User: The target is a bacterial RelE/StbE family mRNA interferase toxin from a type II toxin-antitoxin system: MKTRVSIAKKAEKSLNKIPKHILIQFDLWVEIIETDGLKSMQKVKGYRDHALKGERKGQRSSSLSKSWRVIYQLNEVTNQLTVEVLEVNHHEYKK
The starting design is a 65-residue minibinder: MDELDRKEFEAFKEAAKAMGISQNFDMPEVFERYVKLLFKEYKKARKEKGPDFTIADFLRELFSQ

This is the structural model for those sequences.
């Protein structure tokens, strides 16, 4: 199954403003998905990939670092899985 | 590929480890792939900033955001 990553406009705006080392983490995240597949990315423990609940039901989260997350959803059309990046967010510090 | 480049990459990787990047990067399976991307960016920056721009300079700049 071919896997593509697409980036929504809101996420693109965020990517233009994030720390460069996080942008490089995002680029790696994309590379793993497109090269090795979604499942291979999900096996990487540090990404803490998981389904979201409530208002974000149907969306998933991966961690690029302790403080940065990628929010995405999945679309499958004609044997092609598209990983649509919806948001790239700074996770606010909370105790 | 190039032995000099590979030697420099290993030095770069060791410097990244010394700064704690590997310990704060809880993805050991992909750590080397991440460091290779960082190394490419270091090589670009060094070409732009000249031979006095060190690995430590690059890493400090990158993570001091």
């Amino acid at each position: 199954m071919k896997t593509r990553v697409s980036i929504a406009k809101k996420a693109e705006k965020s990517l233009n403003k994030i720390p460069k080392h996080i942008l490089i983490q995002f680029d790696l995240w994309v590379e793993i998905i497109e090269t090795d597949g979604l499942k291979s990315m999900q096996k990487v423990k540090g990404y803490r990939d998981h389904a979201l609940k409530g208002e974000r039901k149907g969306q998933r989260s991966s961690s690029l670092s302790k403080s940065w997350r990628v929010i995405y959803q999945l679309n499958e059309v004609t044997n092609q899985l598209t990983v649509e990046v919806l948001e790239v967010n700074h996770h606010e510090y909370k105790k | 590929m190039d032995e000099l480049d590979r030697k420099e990459f290993e030095a770069f990787k060791e410097a990244a480890k010394a700064m704690g990047i590997s310990q704060n990067f809880d993805m050991p399976e992909v750590f080397e792939r991440y460091v290779k991307l960082l190394f490419k960016e270091y090589k670009k920056a060094r070409k732009e900033k000249g031979p006095d721009f060190t690995i430590a300079d690059f890493l400090r700049e990158l993570f001091s955001q």
Where do they meet?

Advisor: At a mostly helical site. Binder F25, V30, Y34, L37 and L38 cover a patch around target I24, L28 and I32. Binder R33 and E41 form salt bridges with target D36 and K20, respectively. Binder M27 lies against target V44, G46 and Y47, and the binder's C-terminus meets target P19 to H21. All structures and outcomes here are computed, not measured, so real binding may differ.

User: Call the best design so far the incumbent. Suppose R33L and L62F are introduced into it. What happens to binding?

Advisor: It probably weakens sharply. In the incumbent, R33 pairs with target D36 and L62 rests against target K20 and H21, but the mutant cannot be placed reliably. Leucine cannot form a salt bridge, which may matter, though either substitution could be responsible.

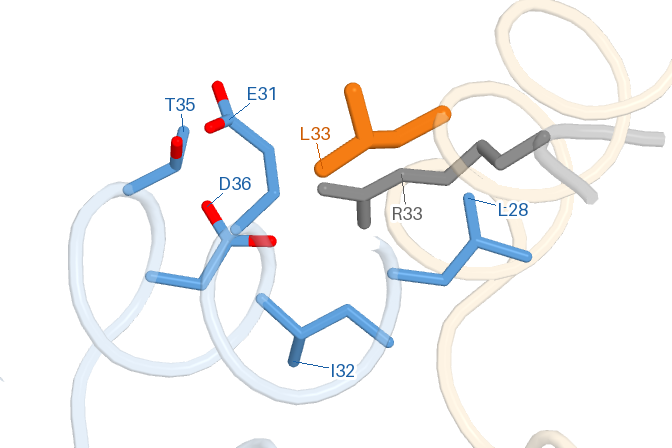
R33L, with the old side chain gray, the new one orange, and target L28, E31, I32, T35 and D36 blue. Throughout, dashed lines are the polar contacts of just the one model drawn; the text counts only contacts that most of the models share.

User: Is the A18E mutant expected to keep, gain or lose binding?

Advisor: Likely to keep it. Neither alanine nor glutamate at this position in binder helix 1 engages the target consistently. The incumbent stays.

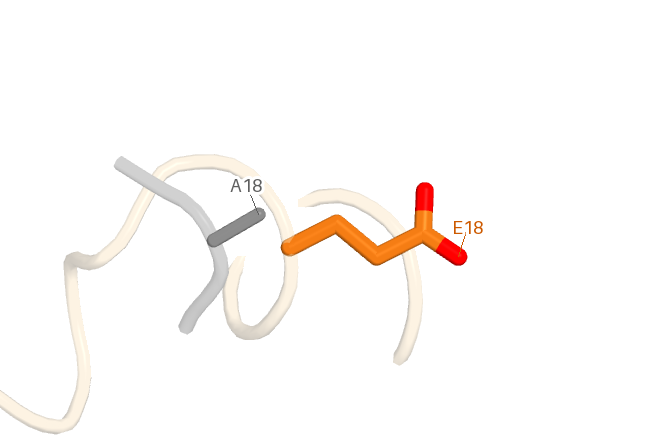
A18E, with no target residue near enough to draw.

User: What's the likely effect of F25E with L38F?

Advisor: Likely a large loss in binding. Binder F25, in a loop, lies against target Q25 and L28, while L38 in helix 2 touches target I24. The mutant has no dependable modelled arrangement. A charge beside the hydrophobic patch or crowding by the new ring could each be the cause.

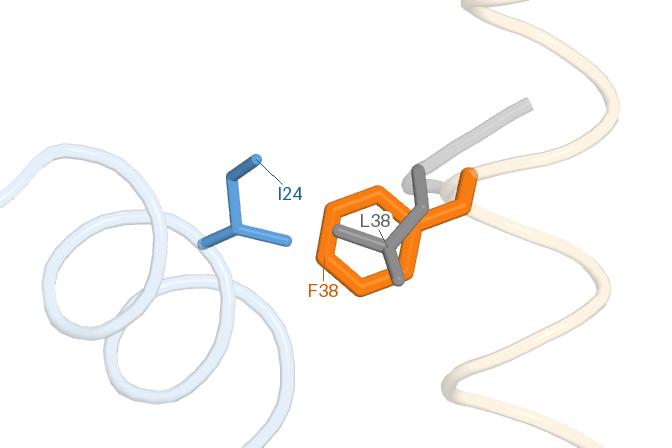
L38F beside target I24.

User: Relative to the incumbent, is L62S tighter or looser?

Advisor: Neither; predicted affinity is about the same, so it is not adopted. Serine in binder helix 3 keeps the backbone hydrogen bond to target H21 but gives up leucine's packing against K20 and H21. Binder E41 also loses its contact and salt bridge with target K20. Those interactions seem dispensable here.

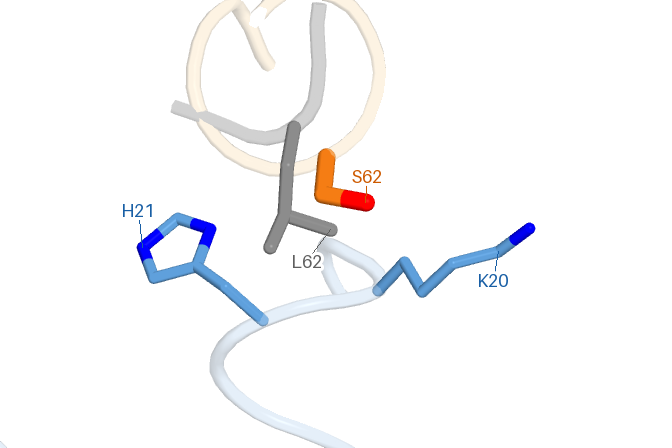
L62S beside target K20 and H21.

User: Suppose D26H is introduced. What happens?

Advisor: Binding probably weakens greatly. Binder D26, in the loop, only grazes target K45 and G46, yet the mutant cannot be positioned with confidence. Such faint contacts explain little, although a negative charge may be useful near that lysine.

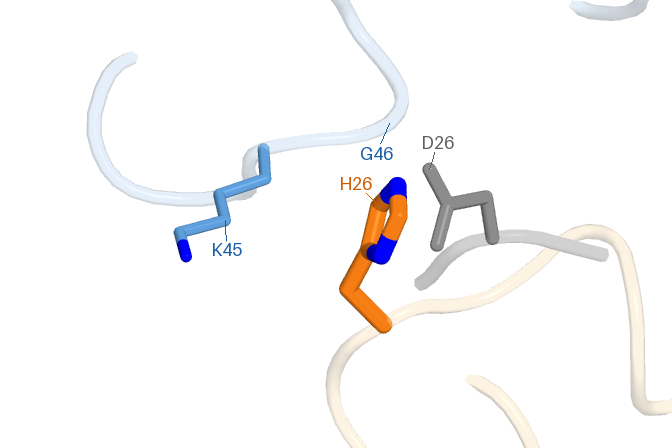
D26H laid onto the earlier design's pose, with target K45 and G46.

User: Should L62D keep, gain or lose binding?

Advisor: It is likely to lose binding. Aspartate retains contact with target H21 and adds a hydrogen bond to its backbone, but leaves K20. Binder R33 also gains a salt bridge to target E31. Since serine is tolerated, the cost may come from partly burying a charge rather than from removing leucine.

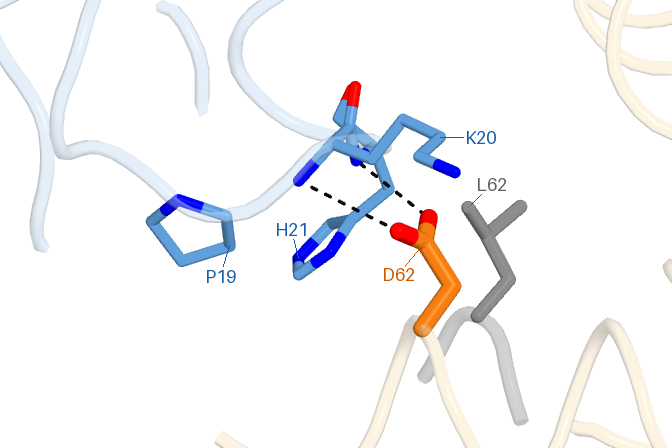
L62D beside target P19, K20 and H21.

User: What's the likely effect of R33I with L38V?

Advisor: Likely a severe loss, with no trustworthy placement on the target. Isoleucine cannot reproduce arginine's salt bridge to target D36, and valine may fall short of target I24, which leucine reaches. Their effects cannot be separated.

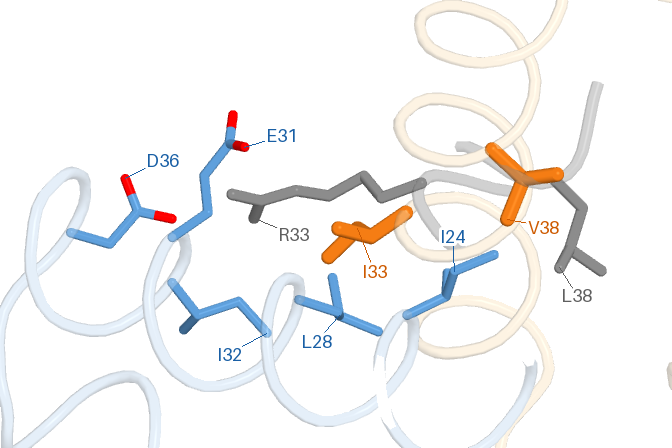
R33I and L38V with target I24, L28, E31, I32 and D36.

User: Is the mutant with Y34F and L37M tighter or looser than the incumbent?

Advisor: Much looser, by prediction. Binder Y34 contacts target I24, Q25 and L28 and hydrogen-bonds to the H21 backbone, while binder L37 touches target I24 and L28. The mutant's position is uncertain. Both substitutions are conservative, suggesting that this face of helix 2 needs a close fit.

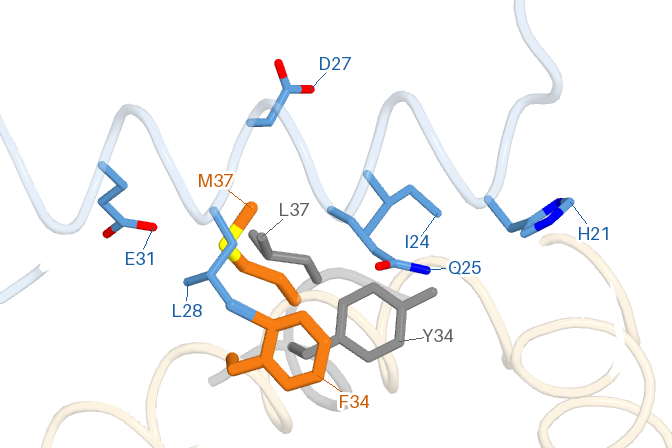
Y34F and L37M with target H21, I24, Q25, D27, L28 and E31.

User: Suppose N24Q and V30L go in together. What happens?

Advisor: Binding likely improves, and this mutant becomes the incumbent. Glutamine in the loop hydrogen-bonds to target Q25, where asparagine has no lasting contact. In helix 2, leucine touches target I32 and V44 instead of valine's L28 and I32. Binder D26 gains a hydrogen bond to the target G46 backbone, and binder R33 a salt bridge to target E31. Longer reach may help at either substituted position.

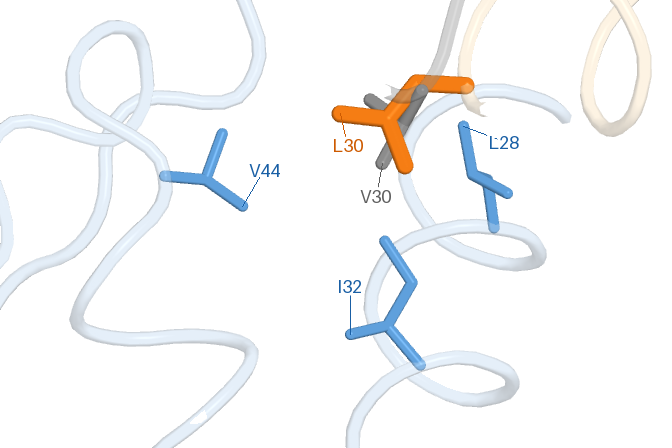
V30L with target L28, I32 and V44.

User: Is D26R with R33Y expected to keep, gain or lose binding?

Advisor: Likely to lose a great deal. Binder D26 now touches target K45 and hydrogen-bonds to the K45 and G46 backbone, while binder R33 bridges target E31 and D36. No reliable complex emerges for the mutant, plausibly because both substitutions remove charges that complement the target.

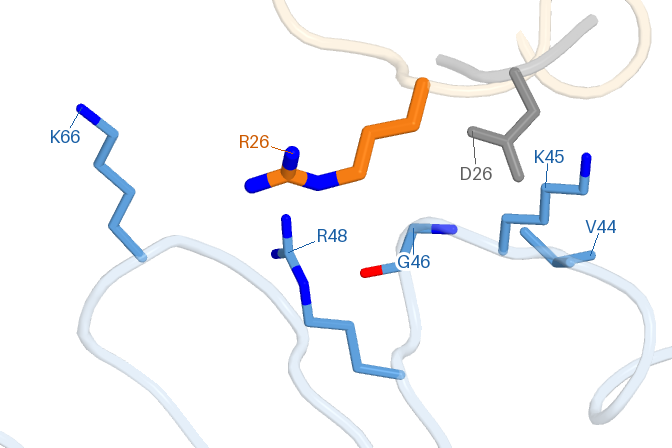
D26R with target V44, K45, G46, R48 and K66.

User: What's the likely effect of L4E?

Advisor: Likely no real change, so the incumbent stands. Neither residue at this helix 1 position holds a target contact. Binder L30 slips away from target I32 without apparent cost.

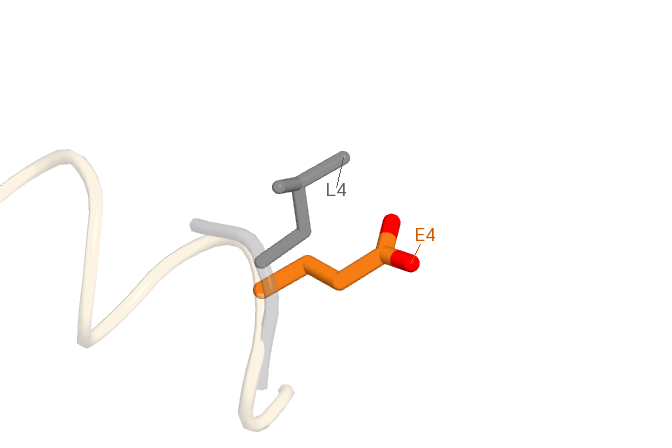
L4E, with no target residue close enough to show.

User: Is D26Y tighter or looser than the incumbent?

Advisor: Predicted to be looser. Tyrosine leans against target G46 but lacks aspartate's hydrogen bonds to the K45 and G46 backbone. The links from binder Q24 to target Q25 and binder R33 to target E31 also go, though binder M27 and L30 gain contacts with target V44 and Y47, respectively. Together with D26H, this suggests a small acidic group suits the position better than a ring.

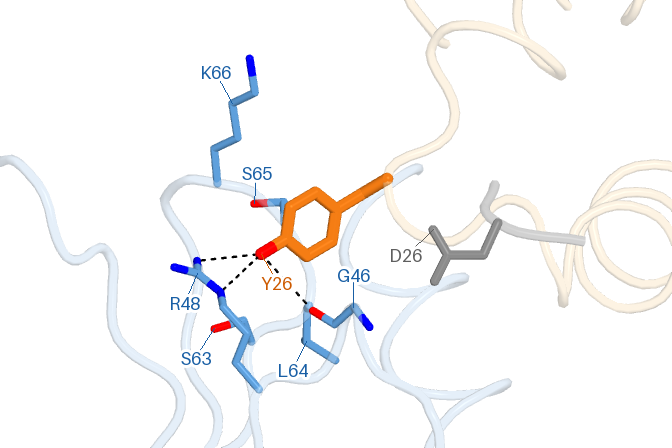
D26Y, with the old binder laid onto the new pose, beside target G46, R48, S63, L64, S65 and K66.

User: Suppose L4A and Y34F are introduced. What happens?

Advisor: Binding probably weakens. Binder position 4 stays out of the interface. Phenylalanine preserves tyrosine's contacts with target I24, Q25 and L28, but cannot hydrogen-bond to the H21 backbone. The missing hydroxyl is the likelier cause, though L4A is not excluded.

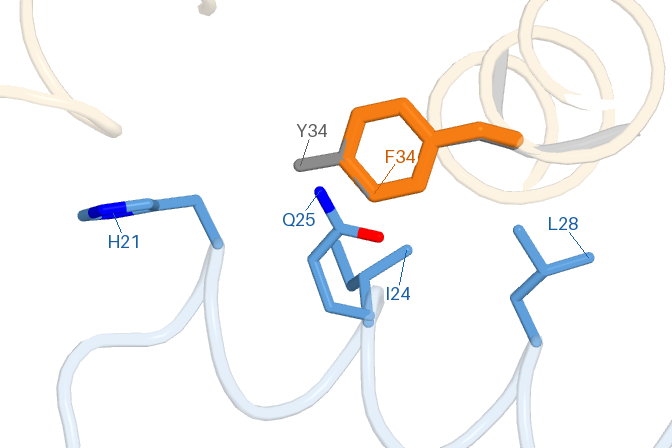
Y34F with target H21, I24, Q25 and L28.

User: Should R33K keep, gain or lose binding?

Advisor: It is likely to lose heavily. Lysine keeps the salt bridge to target D36 and touches L28, but loses E31. Binder E41 also regains contact with target K20. Positive charge alone appears insufficient; arginine's broad guanidinium group may be better at spanning both acids.

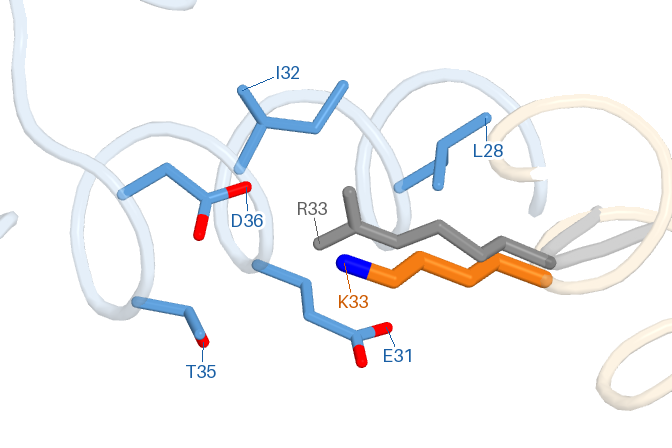
R33K with target L28, E31, I32, T35 and D36.

User: What's the likely effect of F12L?

Advisor: Likely a gain in binding, making this the incumbent. Neither residue in helix 1 consistently meets the target, so the effect may come through the binder's own packing. Binder E41 and L62 gain contacts with target K20 and I24, respectively. Meanwhile binder Q24 and F25 let go of target Q25, and binder Y34 loses its hydrogen bond to target H21, so that bond seems not to be essential.

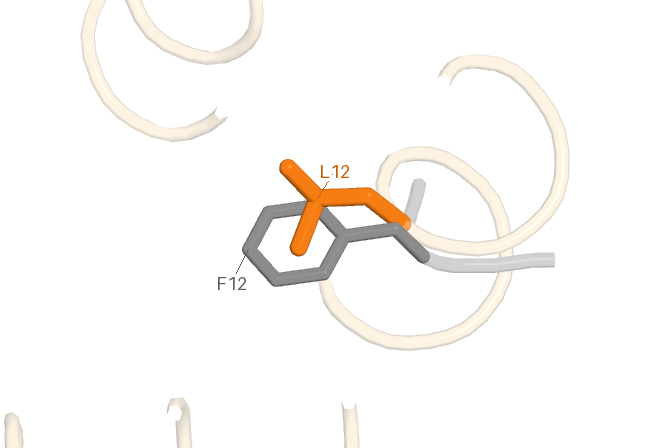
F12L, with no target residue within drawing range.

User: Is F25Y with Y34F tighter or looser than the incumbent?

Advisor: Looser, as modelled. Binder Y25 keeps target L28 and adds contact with Y47 and a hydrogen bond to Q25, while binder F34 retains tyrosine's contacts. Binder Q24 gains bonds to the target backbone at G46 and S63, but binder D26 and Q65 lose theirs at target K45 and K20. These exchanges do not clearly explain the loss or single out either substitution.

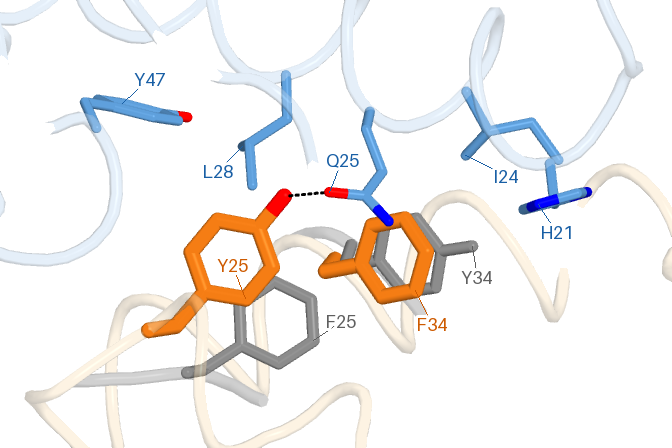
F25Y and Y34F with target H21, I24, Q25, L28 and Y47.

User: Suppose M27S is introduced. What happens?

Advisor: Binding likely improves, and the substitution is carried forward. By now binder M27 has no persistent target contact, and serine makes none either. Binder Q65 loses its hydrogen bond to the target K20 backbone. The contacts do not explain the gain; a small polar residue may simply suit the loop.

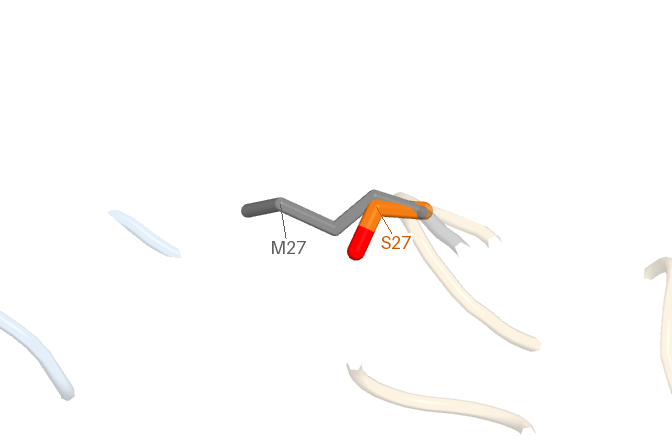
M27S, with no target residue near enough to draw.

User: On this incumbent, is A18E expected to keep, gain or lose binding?

Advisor: Likely to keep it. Again neither residue settles against the target, and the substitution is not adopted.

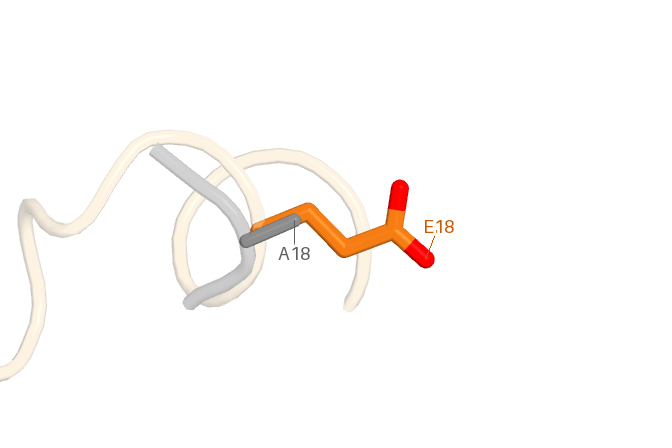
A18E, with no target residue close enough to show.

User: Which design is best overall?

Advisor: The one carrying F12L, N24Q, M27S and V30L, predicted to bind far better than the start and with a confidently modelled interface: MDELDRKEFEALKEAAKAMGISQQFDSPELFERYVKLLFKEYKKARKEKGPDFTIADFLRELFSQ

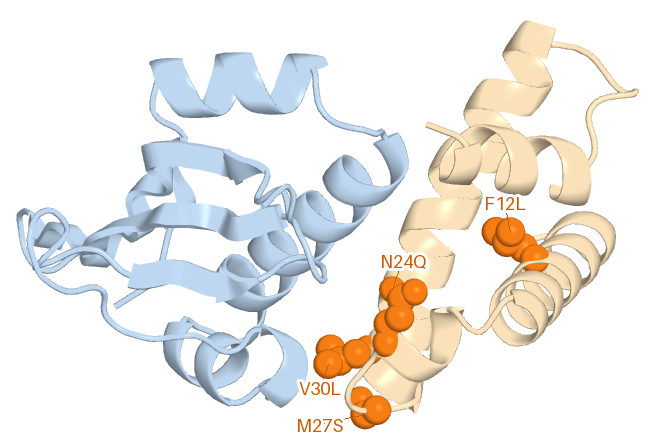
The final complex, with the target pale blue, the binder pale orange, and side chains that differ from the start as orange spheres.

User: What does this target want from a binder?

Advisor: The predictions favor a hydrophobic face over target I24, L28, I32 and V44, supplied by aromatic F25 and Y34 and aliphatic L30, L37 and L38 on the binder. Around it they favor arginine at binder position 33 for target E31 and D36, and aspartate at 26 for the target K45 and G46 backbone. Binder E41, L62 and F63 cover the edge around target K20 and H21, where position 62 tolerates serine but fares worse with aspartate. Outside the direct contacts, leucine at 12 and serine at 27 are preferred, while glutamine at 24 is supported only alongside leucine at 30.

They argue against replacing binder R33, even with lysine, or putting a ring at 26. Changes at binder 25, 34, 37 and 38 also look risky, including removal of the Y34 hydroxyl, although that evidence comes entirely from paired substitutions.